# Replacements in a minibinder against a DUF1311 protein

The target is a DUF1311 domain-containing protein from Sphingomonadales.

Target sequence: MMLLSAIMPVAFMASGSAGVIKPDCTAPVTQTDMTICAVQDFNEADRLLNAQWKITAAHMKAIDEMAKEDDGDPTYFQALLNAQRAWLQYRDSHCMTVGFYARGGSMQPMLVALCRAELTQERTKQIKALTEQ

Starting binder sequence: NETVREKVEKFKEKFPGRVSNFLENGKTSEAKRALLASLGEEFEKMLDAIRGVEDEDEKKELIGIHYRFMVKVVKALIRS

The two are predicted to dock like this:
């Protein structure tokens, strides 16, 4: 989980930190600022997903330690990890198609980022529910 | 002549009904794509109109209103 999220932002972090003035995200004035604000929303959603992932992954590993099944099926954690990897591929591909509704226009990257933020928030809820009875 | 503020408020009032009706009665993936493409064009046109407002405080207020509404609509459509 952490490996997938950490890989995605590496190039962004290397280019963007020095001297960037954050726009007023209550009223972004330009389309560029609106996109920056949407990307910030995604980054926050991603941080929250990674935090919840640590909790949910530890929960599944604890079940695996107690259950100790040797039946040839995936462990609880392995099934969770497989699902998360598939979900990450789905999120980014699907949000690319959402961006295509404004393809070639200035709204395209903003739509992509908003879609990624929304799906990431939903995924956090889904994996949190796995720790609840 | 209708002010930009009046256009923004009318857009907000009429738009949720279009989205809700589509979400309840949407029939095909093509219909959903057509709605999203139309919404993108309408959002851009309204944003261009707001950028033409001379009073900076009013422009900032209207941009904020319109941006929050766009975000709300996009989130609802993504969830559908």

All structures and binding effects described here come from computational prediction, not laboratory measurement.

## Round 1

Is predicted binding increased, decreased or unchanged when V74S/I78Q/R79H is applied to the starting binder, the first parent sequence?

Decreased. In the parent's third helix, Val74 touches target Leu111 and Leu114, Ile78 meets target Cys115, Glu118 and Leu119, and Arg79 forms a salt bridge with that glutamate. The variant cannot be placed reliably on the target. Losing both hydrophobic surface and a charge pair is a plausible cause, though no single replacement can be blamed. The parent stays.

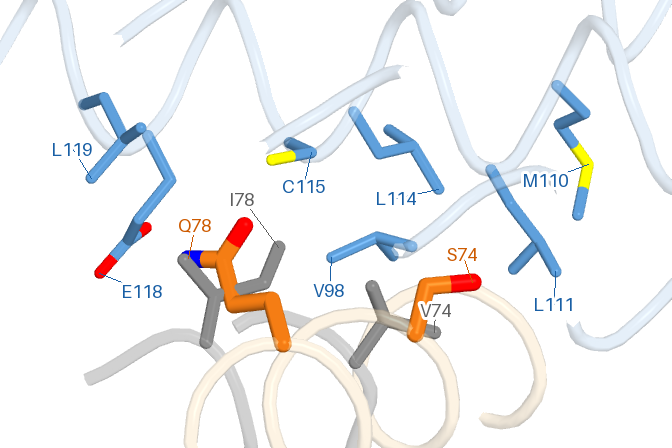
I78Q and V74S, with old side chains in gray, new ones in orange and target residues, including Leu111, Leu114 and Glu118, in blue. Only one of the repeated predictions is pictured each time, with dashes for its possible hydrogen bonds; the text goes by what most predictions agree on, which may be fewer bonds.

## Round 2

What does F43W/R51M do to the predicted strength of the complex?

Nothing notable. In the binder's second helix, Trp43 keeps phenylalanine's contact with target Met107 and also reaches Met34, which binder Leu47 stops touching. Binder Met51, like the arginine before it, only grazes the target near Val29. One contact seems to be traded for another, and neither replacement is kept.

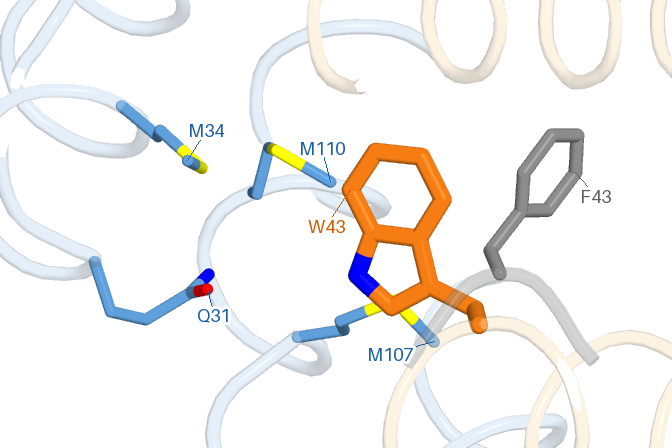
F43W beside target Gln31, Met34, Met107 and Met110.

## Round 3

Is the R33I variant expected to bind less well than the parent sequence?

No, comparable binding is expected. Arginine and isoleucine at this second-helix position both rest against target Tyr101, suggesting that either offers the ring enough nonpolar surface. Binder Ile78 also picks up target Val98, to no evident benefit. The parent is unchanged.

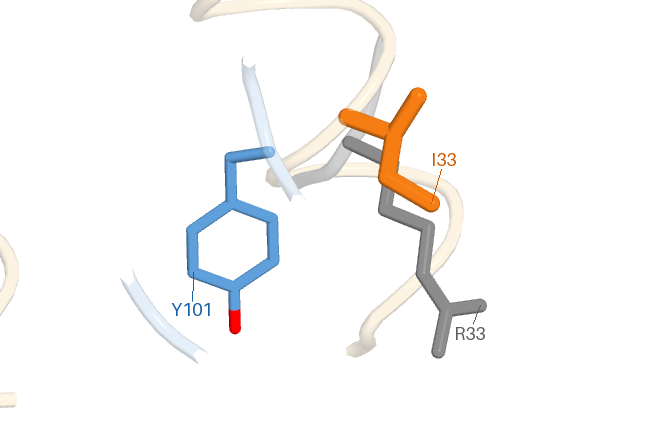
R33I near target Tyr101, with the old binder superimposed on the new pose.

## Round 4

Is S20A/A34E a good idea or a bad idea for binding?

Neither, really: predicted binding holds steady. Binder positions 20 and 34, in the first and second helices, make no consistent contact with the target before or after, which probably explains their tolerance. The pair is not carried forward.

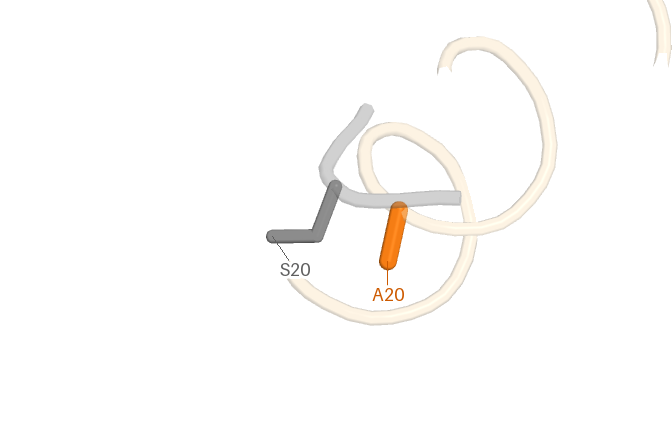
S20A, with no target residue near enough to be drawn.

## Round 5

Does the F43P variant retain, exceed or fall short of the binding of the parent sequence?

It is predicted to fall short. Binder Phe43 lies against target Met107, whereas the proline variant has no dependable bound arrangement. Proline lacks the backbone amide hydrogen that a helix uses for hydrogen bonding, so distortion of the second helix may matter more than loss of the ring. The parent stands.

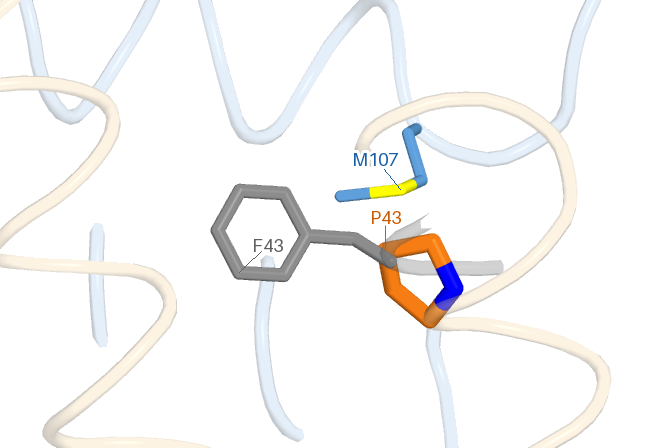
F43P next to target Met107.

## Round 6

How should the effect of E44V/Y67A on binding be classified: increased, decreased or unchanged?

Decreased, by prediction. Binder Glu44, in the second helix, hydrogen bonds to target Ser106 and the backbone of Met107. Binder Tyr67, in the third, covers target Pro28 and Met34. The variant yields no trustworthy placement. Valine's side chain cannot form those bonds and alanine is far smaller than tyrosine, so either could be responsible. Both are dropped.

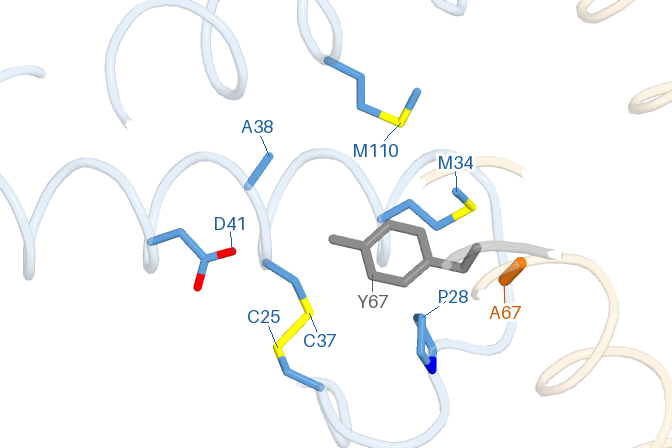
Y67A among target residues including Pro28, Met34, Cys37 and Met110.

## Round 7

What happens to the modelled strength of the complex with L36G?

It stays about the same. Leu36, in the binder's second helix, leans on target Tyr101, while glycine only skims Tyr101 and Ala102. Binder Arg33 also loses the tyrosine, but binder Met70 gains target Met34, which may compensate. The parent keeps its leucine.

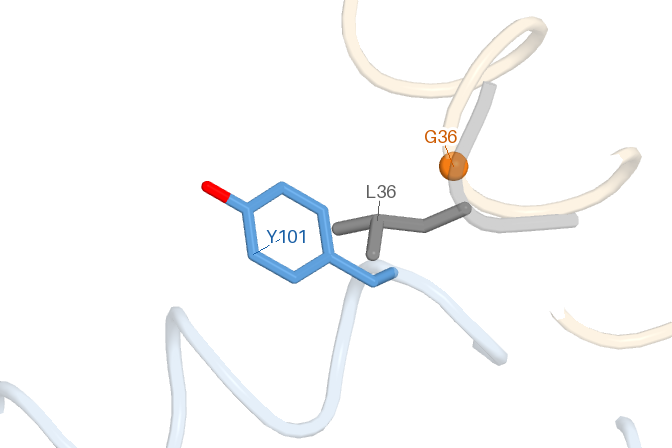
L36G near target Tyr101, with the old binder overlaid on the new pose.

## Round 8

Would one expect weaker binding from V74L than from the parent sequence?

No, far better binding is expected. Binder Val74 reaches target Leu111 and Leu114 from the third helix, and the longer leucine holds both while extending to Met107 and Met110. It probably fills this hydrophobic patch more completely. Among other shifts, binder Lys75 gains a salt bridge to target Glu118, and binder Glu44 loses its hydrogen bond to target Ser106. This variant becomes the parent sequence.

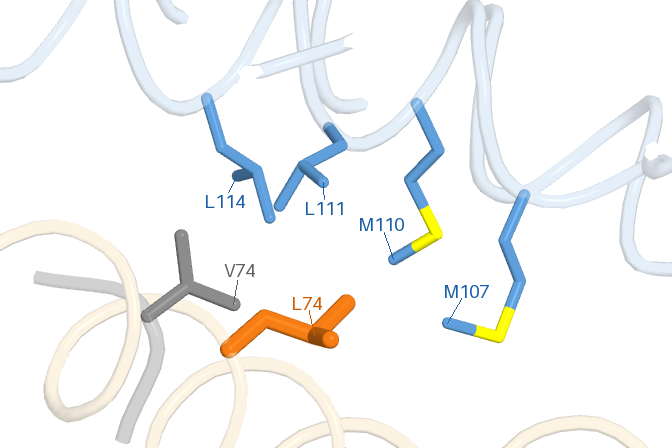
V74L facing target Met107, Met110, Leu111 and Leu114.

## Round 9

K32L: a good or a bad idea for binding?

A bad idea, as predicted binding drops. Lysine and leucine at this second-helix position both contact target Tyr101, and binder Met70 even regains target Met110, so the contacts do not explain the decline. The parent keeps Lys32.

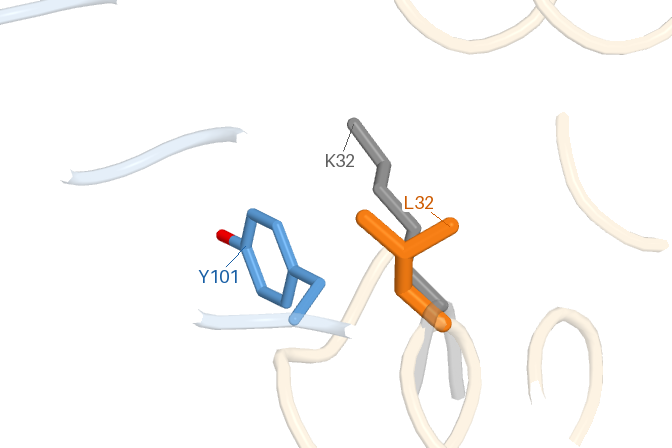
K32L alongside target Tyr101.

## Round 10

Does G40E/I63A match, exceed or fall short of the parent sequence in binding?

It exceeds the parent in predicted binding. Gly40, in the binder's second helix, hardly reaches target Met107. Glutamate settles against target Gly105 and Met107 and hydrogen bonds to Ser106 and to the backbone of Ser106 and Met107. A carboxylate suits such hydroxyl and amide groups, making it the likelier source of the gain, although this round does not separate the two replacements. In the third helix, Ala63 keeps isoleucine's contact with target Ala27 but gives up Val29, which binder Leu47 and Arg51 now engage. Both replacements are carried forward.

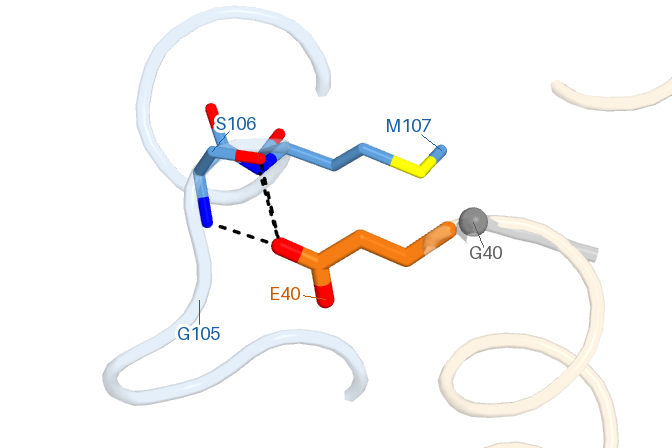
G40E with target Gly105, Ser106 and Met107.

## Round 11

Is binding increased, decreased or unchanged by P16A/R33I?

Increased, according to the prediction. Binder position 16, in the first helix, has no lasting target contact as either residue, and Ile33 sits on target Tyr101 as arginine does. Elsewhere, binder Leu39 gains target Met107 and binder Phe43 gains target Gln31, while binder Glu40 loses its bond to the Met107 backbone. Since R33I alone is neutral in round 3, removing a helical proline may be what helps, but the parent differs between those rounds. Both replacements join the parent sequence.

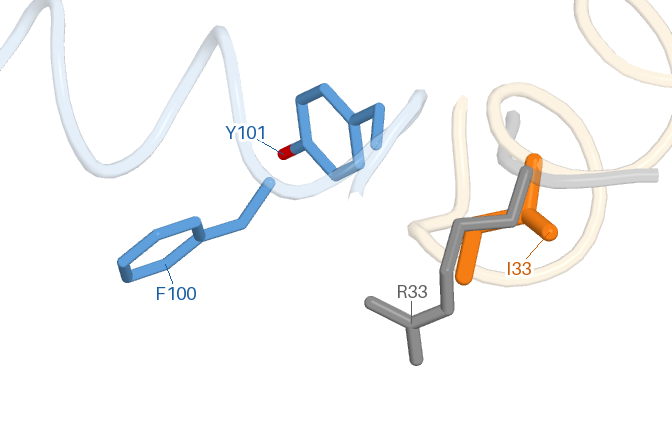
R33I beside target Phe100 and Tyr101.

## Round 12

What does A63L do to the computed strength of the complex?

Nothing of note. Leucine in the binder's third helix touches target Val29 as well as Ala27, but other contacts slip, including that of binder Leu74 with target Met107. Extra bulk here appears to bring no net benefit, and Ala63 stays.

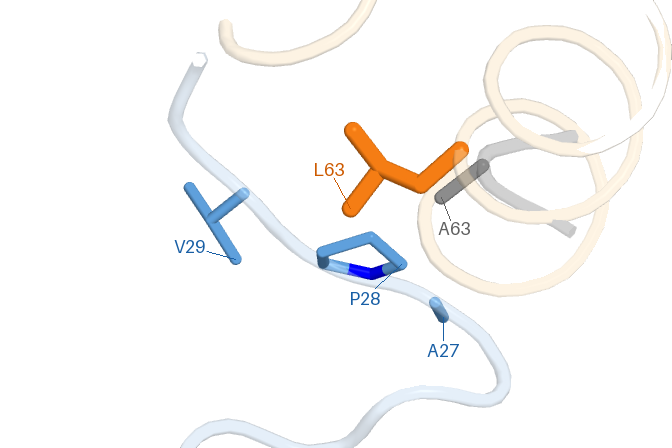
A63L near target Ala27, Pro28 and Val29.

## Round 13

Is the E40M variant predicted to bind less well than the parent sequence?

Yes, much weaker binding is predicted. Binder Glu40 fits against target Gly105, Ser106 and Met107, hydrogen bonding to the serine's side chain and backbone. Methionine touches target Ala102 instead, and binder Leu36, Leu39 and Phe43 lose contacts too. Because methionine is similar in length, the result points to the carboxylate as the feature that matters. Glu40 is retained.

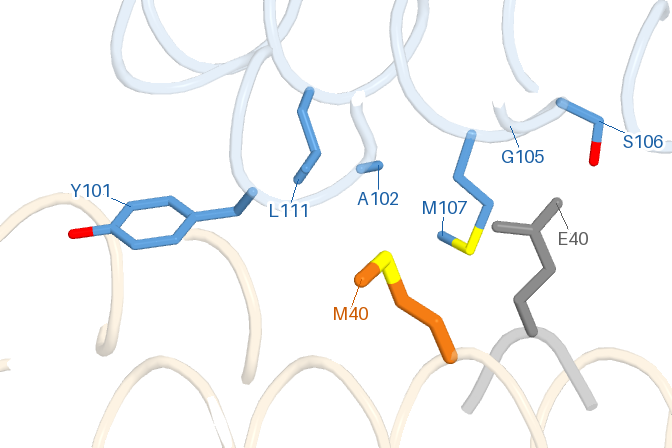
E40M with target residues including Ala102, Gly105, Ser106 and Met107.

## Round 14

Is I33R/L47E a good or a bad move for binding?

Neither, since modelled binding is about level. Binder Arg33 takes over isoleucine's contact with target Tyr101. Further along the second helix, Leu47 touches target Val29, Thr30, Gln31 and Met34, whereas glutamate keeps Val29 and Thr30 and hydrogen bonds to the Gln31 backbone. That bond may offset the lost packing and the lost bond from binder Arg51 to the target Val29 backbone. The parent is unchanged.

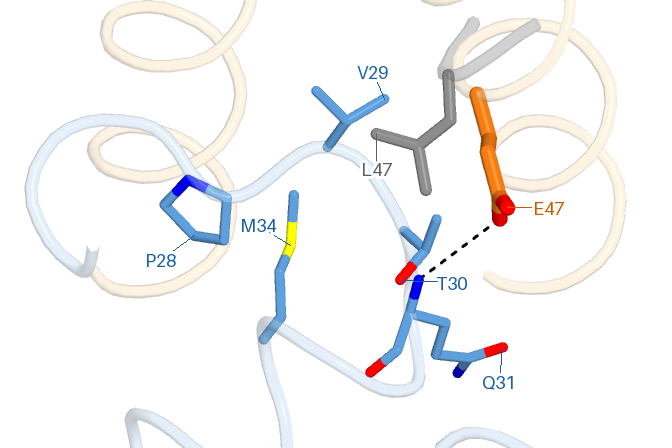
L47E beside target Pro28, Val29, Thr30, Gln31 and Met34.

## Round 15

Does the L39F/F43S/L77V variant retain, surpass or fall below the binding of the parent sequence?

It is predicted to surpass it. In the binder's second helix, Phe39 keeps leucine's contact with target Met107, while Ser43 largely gives up phenylalanine's hold on target Gln31 and Met34. Position 77, in the third helix, only brushes the target as either residue. Binder Glu40 regains its bond to the target Met107 backbone but loses the one to the Ser106 side chain, and binder Leu36 and His66 gain target Met107 and Met34, respectively. The benefit may come from a small resettling of the interface. All three replacements are carried forward.

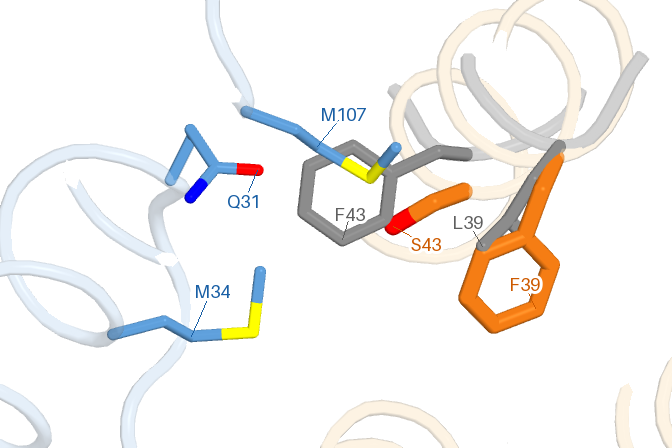
F43S and L39F with target Gln31, Met34 and Met107.

## Round 16

Does E40Y/L47T leave binding increased, decreased or unchanged?

Greatly decreased, by prediction. Binder Tyr40 touches target Ala102 and Met107 but makes none of glutamate's hydrogen bonds to the target backbone. Binder Thr47 meets target Met34 in place of Val29, Thr30 and Gln31. Round 13 suggests that losing Glu40 could be enough, though the threonine may contribute. Neither replacement is kept.

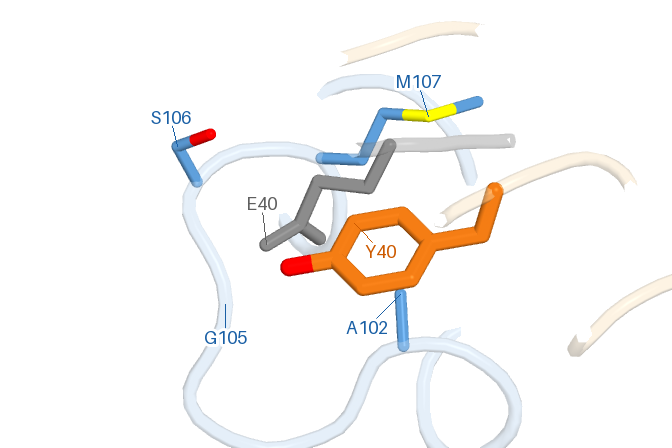
E40Y near target Ala102, Gly105, Ser106 and Met107.

## Round 17

How does F39L affect the predicted strength of the complex?

Hardly at all. Binder Leu39 contacts target Met107 just as phenylalanine does, although some contacts elsewhere lapse, including the bond from binder Glu40 to the Met107 backbone. This reversal implies that the gain in round 15 owes more to F43S, L77V or both. The parent keeps Phe39.

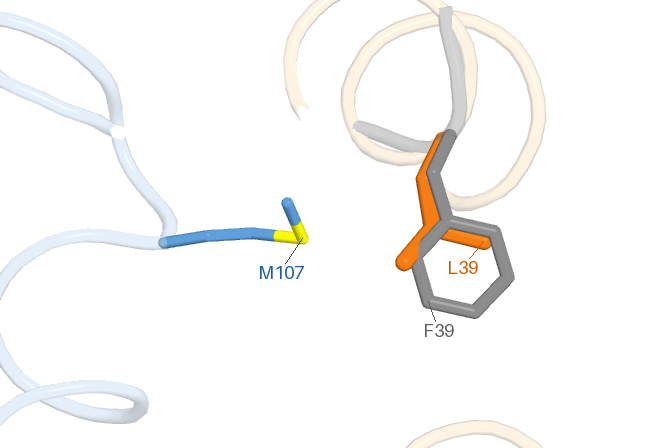
F39L against target Met107.

## Round 18

Is the M70Y/L74E variant expected to bind less well than the parent sequence?

Yes, weaker binding is expected. In the binder's third helix, Tyr70 keeps methionine's contacts with target Met34 and Met107, adds Met110 and hydrogen bonds to Gln31. Binder Glu74 loses target Met110 but still lies among Met107, Leu111 and Leu114. Placing a charge in that hydrophobic patch is the likely cost, though the tyrosine is not tested alone. The parent stands.

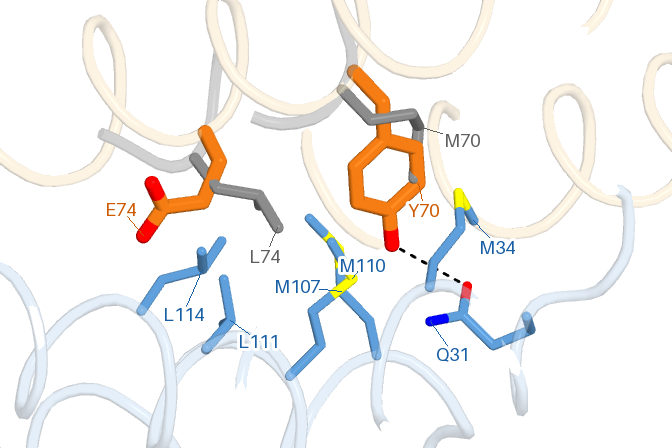
M70Y and L74E with target Gln31, Met34, Met107, Met110, Leu111 and Leu114.

## What this target wants from a binder

The best design overall is the variant from round 15. It carries P16A/R33I/L39F/G40E/F43S/I63A/V74L/L77V and is predicted to bind far better than the starting binder, with a confidently modelled interface.

Final binder sequence: NETVREKVEKFKEKFAGRVSNFLENGKTSEAKIALLASFEEESEKMLDAIRGVEDEDEKKELAGIHYRFMVKVLKAVIRS

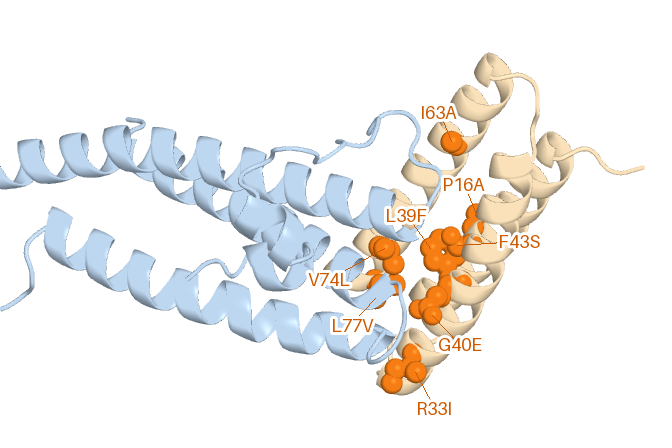
The whole final complex, with the target in pale blue, the binder in pale orange and side chains that differ from the start as orange spheres.

The predictions most clearly favor two binder residues. Leucine at 74 reaches across the target's hydrophobic Met107, Met110, Leu111 and Leu114, where the shorter valine fares much worse. Glutamate at 40 hydrogen bonds to the target backbone at Ser106 and Met107, and variants with methionine or tyrosine there lose heavily.

Around these, the favored binder keeps Lys32 against target Tyr101, aromatic Tyr67 over target Pro28 and Met34, hydrophobic Ile78 near target Leu114 and Cys115, and positive Arg79 paired with target Glu118. Of these, only Lys32 is tested alone. Binder positions 33, 36, 39 and 63 tolerate the alternatives tried, and position 43 needs no aromatic ring.

The predictions argue against proline at binder position 43, leucine at 32 and loss of the carboxylate at 40. On the less direct evidence of combined replacements, they also discourage polar or charged side chains at 74 and 78, and removing Glu44 and Tyr67 together.